Mutating a minibinder against a hydrogenase maturation endopeptidase

The target was a HyaD/HybD family hydrogenase maturation endopeptidase from Chloroflexota.

Target sequence: MTLETQKCCTLGNILVLGLGNILLQDEGVGVRVVEMLQAEYEFPSDVVIVDGGTLGLELLAYVENAERVVIVDAVEMNRTPGALVRLENSAIPAFITQKLSPHQVGLQDMLALAQLRGQMPRQVVLWGIQGASFDVSLELSPVIAAQVPVLAENVLQELSQWNVAVERIVQSCDSAIVR

Starting binder: MSKYERVRRAALRAAKRALKRKGEYERFIKRHGDEELYRYAIEQLKKDPEFYREFLRIYKEEEKQ

A model of the two together, with the target as the first chain:
């Protein structure tokens, strides 16, 4: 439990948003991708990486402050587990309207509200993945765990298209060796 | 009640029990409210195996209902 944060401002021009319920295996894959990104890379200060979990309207300020957003989430598309989909802008709400996941209903409502307020980002991208297993467990299925680095790379490619320079973090043991 | 709702409720109940065991539940709710209780539960599930087992126990008992 955090009494206060060292970061009082977490808004930025570019938003990377991981969604999903980590208690339900592959449904948490979006969160796991952003965890990997935060652990392995340094991002410029105008890039905000958010573990959105199962939040909905609570994400509005993050999205409305951004010009460009990339979201990672598990999606149901009746395809082979691990299959990827890239959706952009208005294709996102149309695609997820058929989802039964509570956080995706919240995402849909949040995006609709941003649109009504005239504050939609210039570009919103969803990288979705067909999950394999949704039992109660913290462990991703092996096939989805193997796709986490692929999704992370897809996110980095979106950032590159937006001219964002991202640096891989040097491991702490390398630092100790040099000193 | 959907699987999503059952999972969330089990996590919240596990968190409530853990905080009550420490004598901290009432203060936690006054300071943070119910929304932060779920975030607390997620943090505990990731780092405390005993908490995870209690969560699973609660979930399985409610599933039988």
């Amino acid at each position: 439990m955090t009494l206060e944060t060292q970061k009082c401002c977490t808004l930025g021009n570019i938003l990377v948003l991981g969604l999903g319920n980590i208690l339900l295996q592959d449904e948490g894959v979006g969160v796991r991708v952003v965890e990997m990104l935060q652990a392995e890379y340094e991002f410029p200060s105008d890039v905000v990486i958010v573990d959105g979990g199962t939040l909905g309207l609570e994400l509005l300020a993050y999205v409305e402050n951004a010009e460009r957003v990339v979201i990672v989430d598990a999606v149901e598309m009746n395809r082979t587990p691990g299959a990827l989909v890239r959706l952009e802008n208005s294709a996102i709400p149309a695609f997820i309207t058929q989802k039964l996941s509570p956080h995706q209903v919240g995402l849909q409502d949040m995006l609709a509200l941003a649109q009504l307020r005239g504050q939609m980002p210039r570009q919103v991208v969803l990288w979705g993945i067909q999950g394999a297993s949704f039992d109660v467990s913290l462990e991703l299925s092996p096939v989805i765990a193997a796709q986490v680095p692929v999704l992370a790379e897809n996110v980095l490619q979106e950032l590159s298209q937006w001219n964002v320079a991202v640096e891989r973090i040097v491991q702490s043991c390398d630092s100790a060796i040099v000193r | 009640m959907s699987k999503y709702e059952r999972v969330r409720r089990a996590a919240l109940r596990a968190a409530k029990r853990a905080l009550k065991r420490k004598g901290e539940y009432e203060r936690f709710i006054k300071r943070h409210g119910d929304e932060e209780l779920y975030r607390y539960a997620i943090e505990q599930l990731k780092k405390d195996p005993e908490f995870y087992r209690e969560f699973l126990r609660i979930y399985k008992e409610e599933e039988k209902q």

All structures and binding effects described here were computed, and none was measured.

The first mutant paired F55Y with L56A, and the predicted verdict was strongly destabilizing for binding. In the binder's fourth helix, F55 had rested against target L23 and V136, while L56 grazed V136. The mutant could not be placed reliably on the target. A hydroxyl may have been unwelcome on that greasy surface, though the loss of leucine could also have mattered.

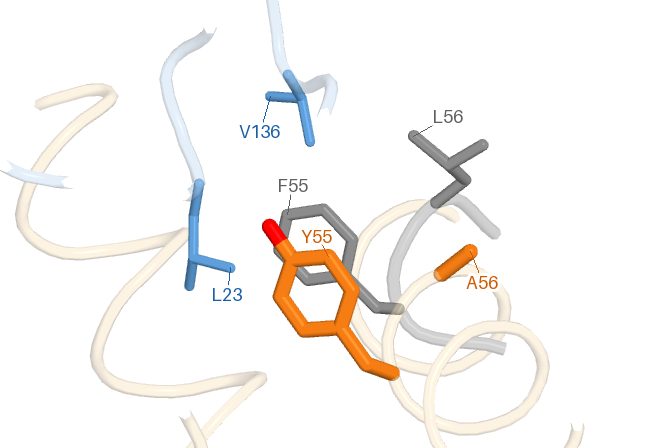
F55Y and L56A near target L23 and V136, with old side chains gray, new ones orange and target residues blue. In every panel, a dashed line is a polar contact in that particular model; only those that persist from model to model count as bonds in the text.

Together, L45A and R53E greatly increased the binder's predicted affinity. L45, in the third helix, had leaned on target L23, whereas alanine only brushed L23 and L138. Position 53 had no lasting contact either way. Binder Y38 gained a hydrogen bond to target N21, so a smaller residue at 45 may have let the helix settle differently, although neither mutation was tested alone. This mutant became the baseline.

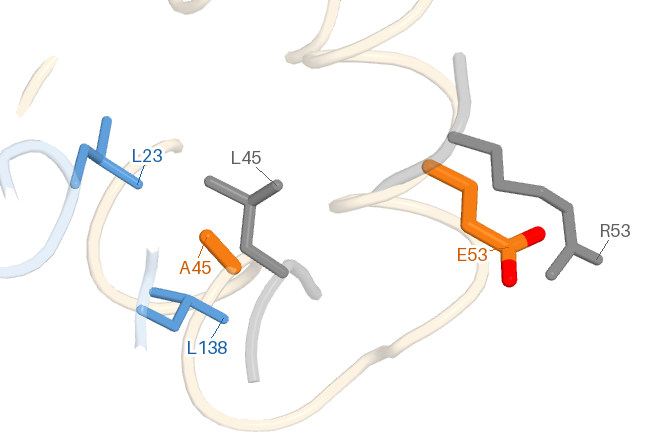
L45A and R53E with target L23 and L138.

I42L with K46M was likely neutral for binding, and the baseline stayed. Leucine kept isoleucine's contacts with target I22 and L23. Methionine gave up lysine's salt bridges to target E35 and D51, but held on to I22 and reached V31. New nonpolar contact may have made up for the lost charge pairing.

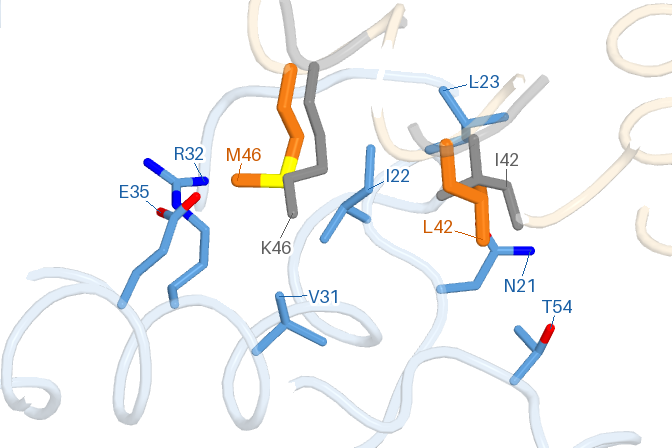
K46M and I42L beside target I22, L23, V31 and E35.

With V7A and K46L, predicted binding went sharply downward. V7, in the first helix, had sat against target L23 and L24, and the mutant had no dependable docked position. Since methionine had been tolerated at 46, losing the charge seemed an incomplete explanation. Alanine's smaller surface or leucine's branched shape could have been responsible.

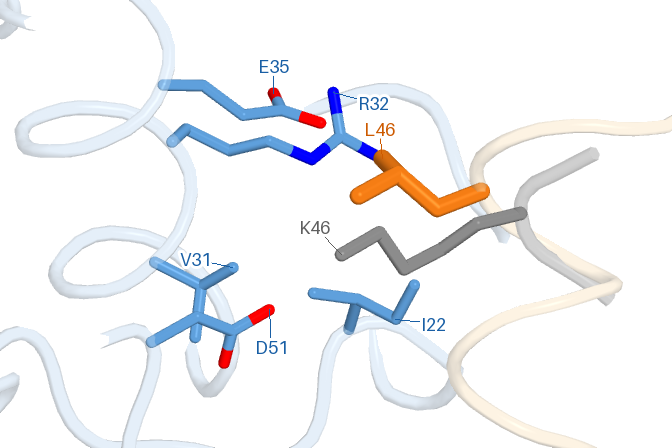
K46L near target I22, E35 and D51.

V7N and E35S were also judged strongly destabilizing for the modelled complex, leaving no convincing binding arrangement. Binder E35 had only skimmed target E58. The likelier cause was putting a polar amide where valine had met target L23 and L24.

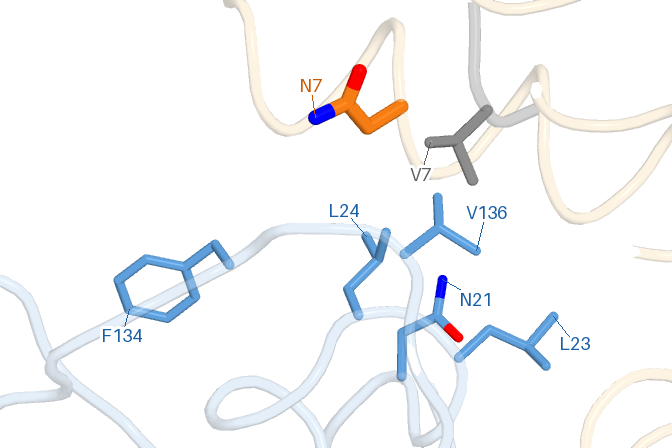
V7N near target L23 and L24.

Combining Y4E with Y38T greatly decreased predicted affinity. Glutamate at 4 still touched target L24 and P102, but replaced tyrosine's hydrogen bond to E27 with a meeting of negative charges. Threonine at 38 lost the hydrogen bond to target N21. Binder I42 also left L23, and K46 lost its bridge to D51. Either tyrosine, or both, could have been important.

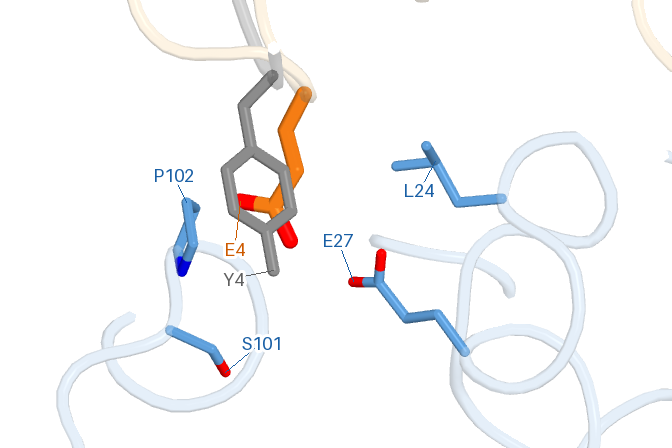
Y4E among target L24, E27, S101 and P102.

Relative to the baseline, E35A with E43R was likely neutral for binding and was not kept. Alanine dropped a faint contact with target E58. Arginine removed E43's like-charge approach to target D51, but only grazed M1. Binder K46 lost its salt bridge to D51, perhaps cancelling any benefit.

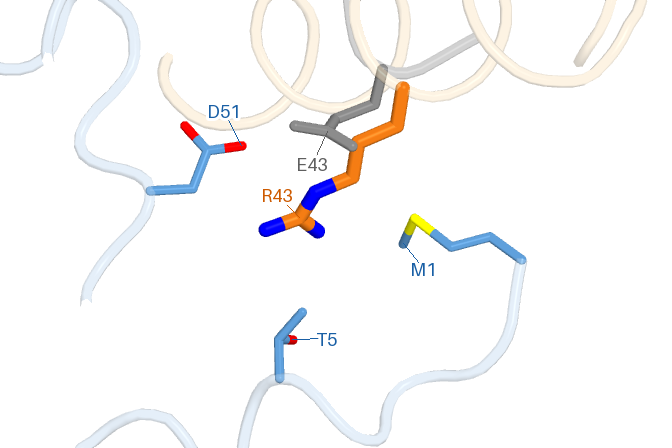
E43R with target M1, T5 and D51.

For I29M and I42Q, the direction of predicted binding was upward. Position 29, in the second helix, stayed clear of the target. Glutamine at 42 preserved the contacts with target I22 and L23 and added a hydrogen bond to T54. It plausibly suited this spot by offering both a nonpolar stem and a polar tip, though M29 may have helped indirectly. Both mutations entered the baseline.

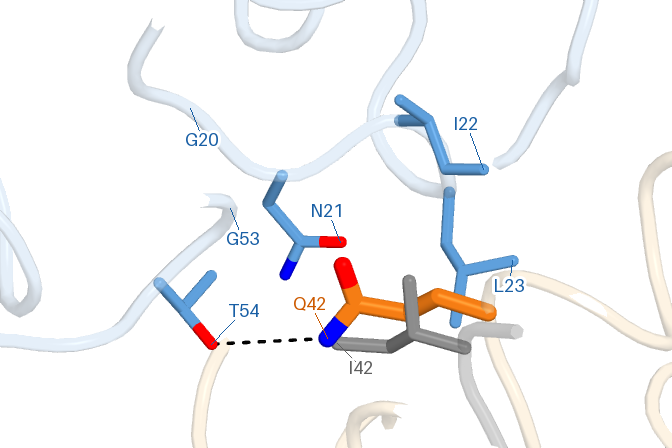
I42Q beside target I22, L23 and T54.

The verdict on Y4A with Y52E was destabilizing for predicted binding. Alanine at 4 kept target P102 but lost L24 and the hydrogen bond to E27. Glutamate at 52 still met target L138, though a charged group is a poorer partner for leucine than an aromatic ring. New contacts elsewhere with target V136 and L138 apparently did not compensate.

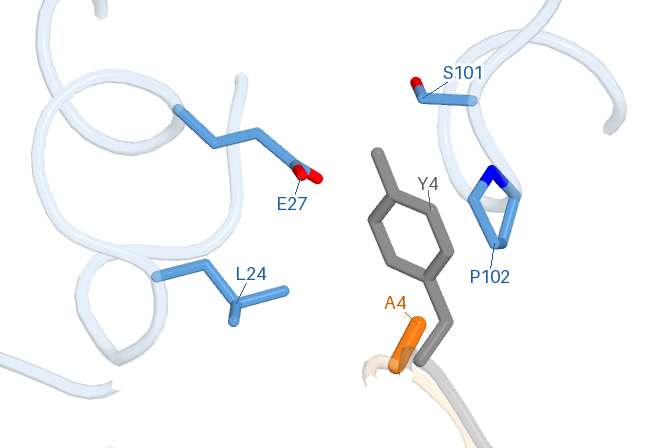
Y4A near target L24, E27 and P102.

Q42N and Y52N together cut the binder's predicted affinity steeply. Asparagine at 42, a carbon shorter than glutamine, retained target I22 but lost L23 and the T54 hydrogen bond, suggesting that reach mattered. N52 stayed against target L138 with less nonpolar surface to offer. The decline came despite binder Y38 reaching L23 and R39 bonding to the backbone of target G52.

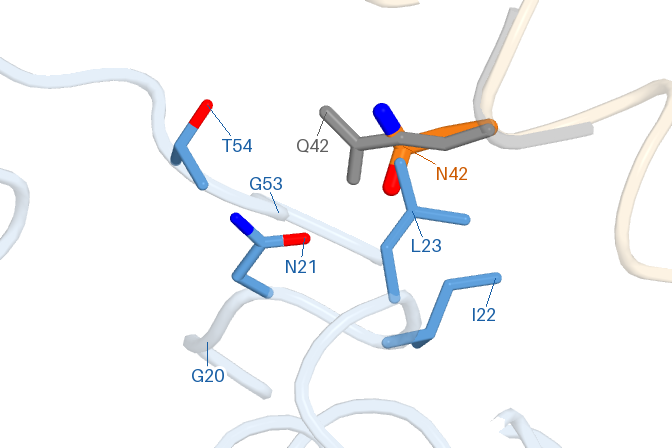
Q42N near target I22, L23 and T54.

K3V with Q42E was likely detrimental to binding. K3 had lain against target L24 and hydrogen-bonded to the backbone of F134, whereas valine made only glancing contact with L24 and V136. Glutamate at 42 had glutamine's length but lost target L23 and T54, so a neutral amide may have mattered too. Binder R39 gained a salt bridge to target D51 without rescuing the mutant.

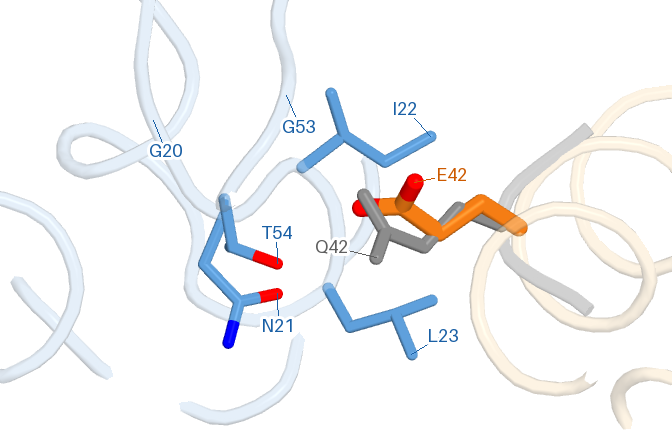
Q42E near target I22, L23 and T54.

Predicted binding moved far downward with Y52V and F55I. Valine still touched target L138, but isoleucine held only L23, no longer spanning to V136 as phenylalanine had. Binder V7 and L56 picked up V136, yet the result suggested that these smaller, branched residues were poor substitutes for the rings.

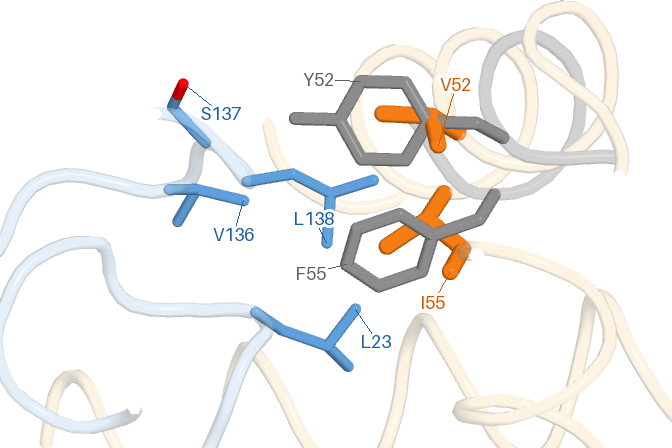
Y52V and F55I against target L23, V136 and L138.

E43I with I58L was predicted to stabilize binding. Neither new side chain made sustained contact with the target. Isoleucine removed the negative charge near target D51, and binder R39 traded a hydrogen bond to that residue's backbone for a salt bridge, also settling against G53. This may have helped, but relieving the same repulsion had brought no net gain in earlier mutants, and the contacts revealed no role for L58. The pair was carried into the baseline.

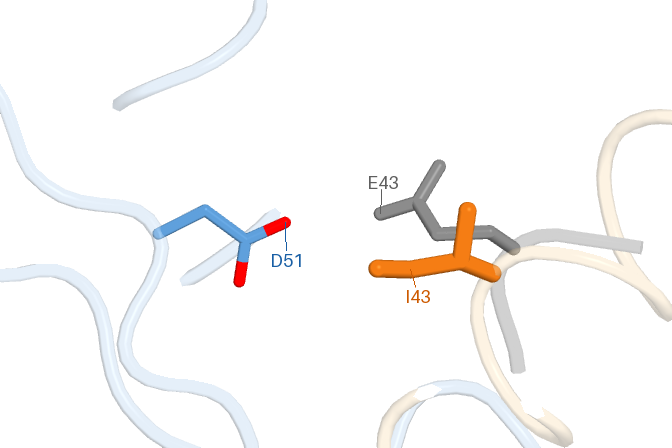
E43I near target D51.

A45L and K46N greatly reduced the binder's predicted affinity, and no trustworthy complex emerged. Leucine restored bulk beside target L23 and L138, while asparagine replaced a long lysine that had contacted target I22 and paired with E35. The result fitted a preference for a small residue at 45, but the shortening at 46 could also have explained it.

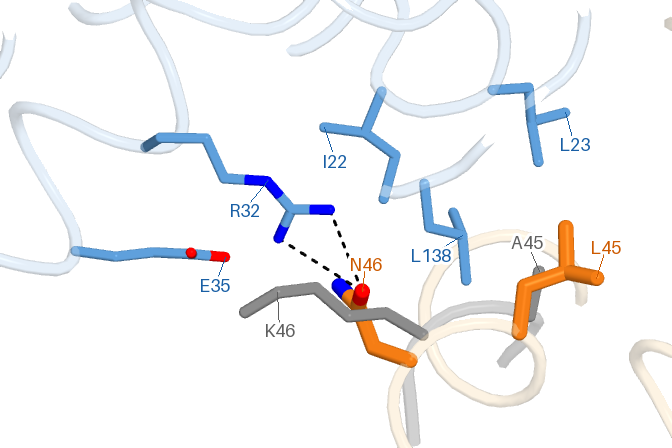
K46N and A45L near target I22, L23, E35 and L138.

Against the baseline, E36K with Y52M was likely harmful to binding. Lysine replaced a like-charge approach to target E58 with direct contact, though no salt bridge appeared. Methionine kept target L138, while binder Y4 lost its hydrogen bond to E27. The local contacts did not readily explain the decline, though losing the ring at 52 may have contributed.

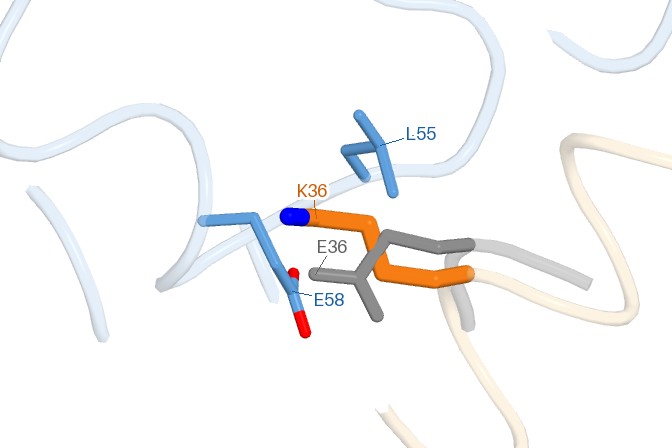
E36K beside target L55 and E58.

For Y52D and F55L, predicted binding pointed steeply downward. Aspartate put a charge against target L138. Leucine, like isoleucine before it, kept target L23 but lost V136, again suggesting that phenylalanine's span was useful.

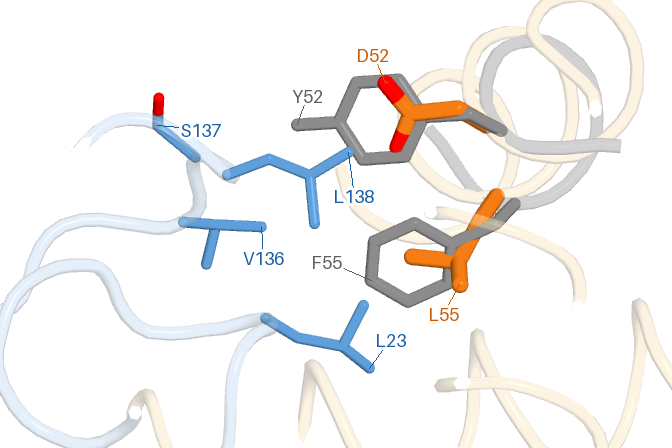
F55L and Y52D against target L23, V136 and L138.

The best design overall carried I29M, I42Q, E43I, L45A, R53E and I58L. Its predicted binding was far better than the starting binder's, and its interface was modelled with confidence.

Final binder: MSKYERVRRAALRAAKRALKRKGEYERFMKRHGDEELYRYAQIQAKKDPEFYEEFLRLYKEEEKQ

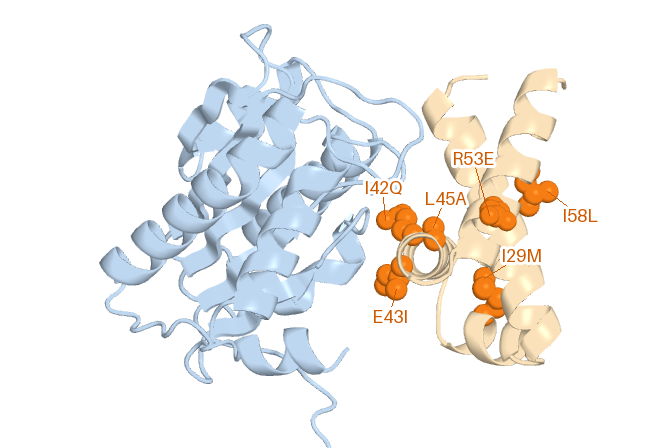
The final complex, with the target pale blue, the binder pale orange and side chains that differ from the start shown as orange spheres.

Because mutations came in pairs, preferences at single positions remain inferences. The predictions favor covering the target's nonpolar loop residues I22, L23, L24, V136 and L138. On the binder, that means valine at 7, phenylalanine at 55 and tyrosines at 52 and 59, though 59 was never varied. Position 45 appears to suit a small residue, and 46 a long, unbranched one such as lysine or methionine.

Around that patch, the predictions favor polar groups with enough reach: binder K3 to the backbone of target F134, Y4 to E27, Y38 to N21, R39 to D51 and Q42 to T54, with an uncharged isoleucine at 43. They disfavor mutants that shrink V7 or make it polar, replace the aromatic residues at 4, 38, 52 or 55, put asparagine or glutamate at 42, or bring an acidic side chain up against target E27.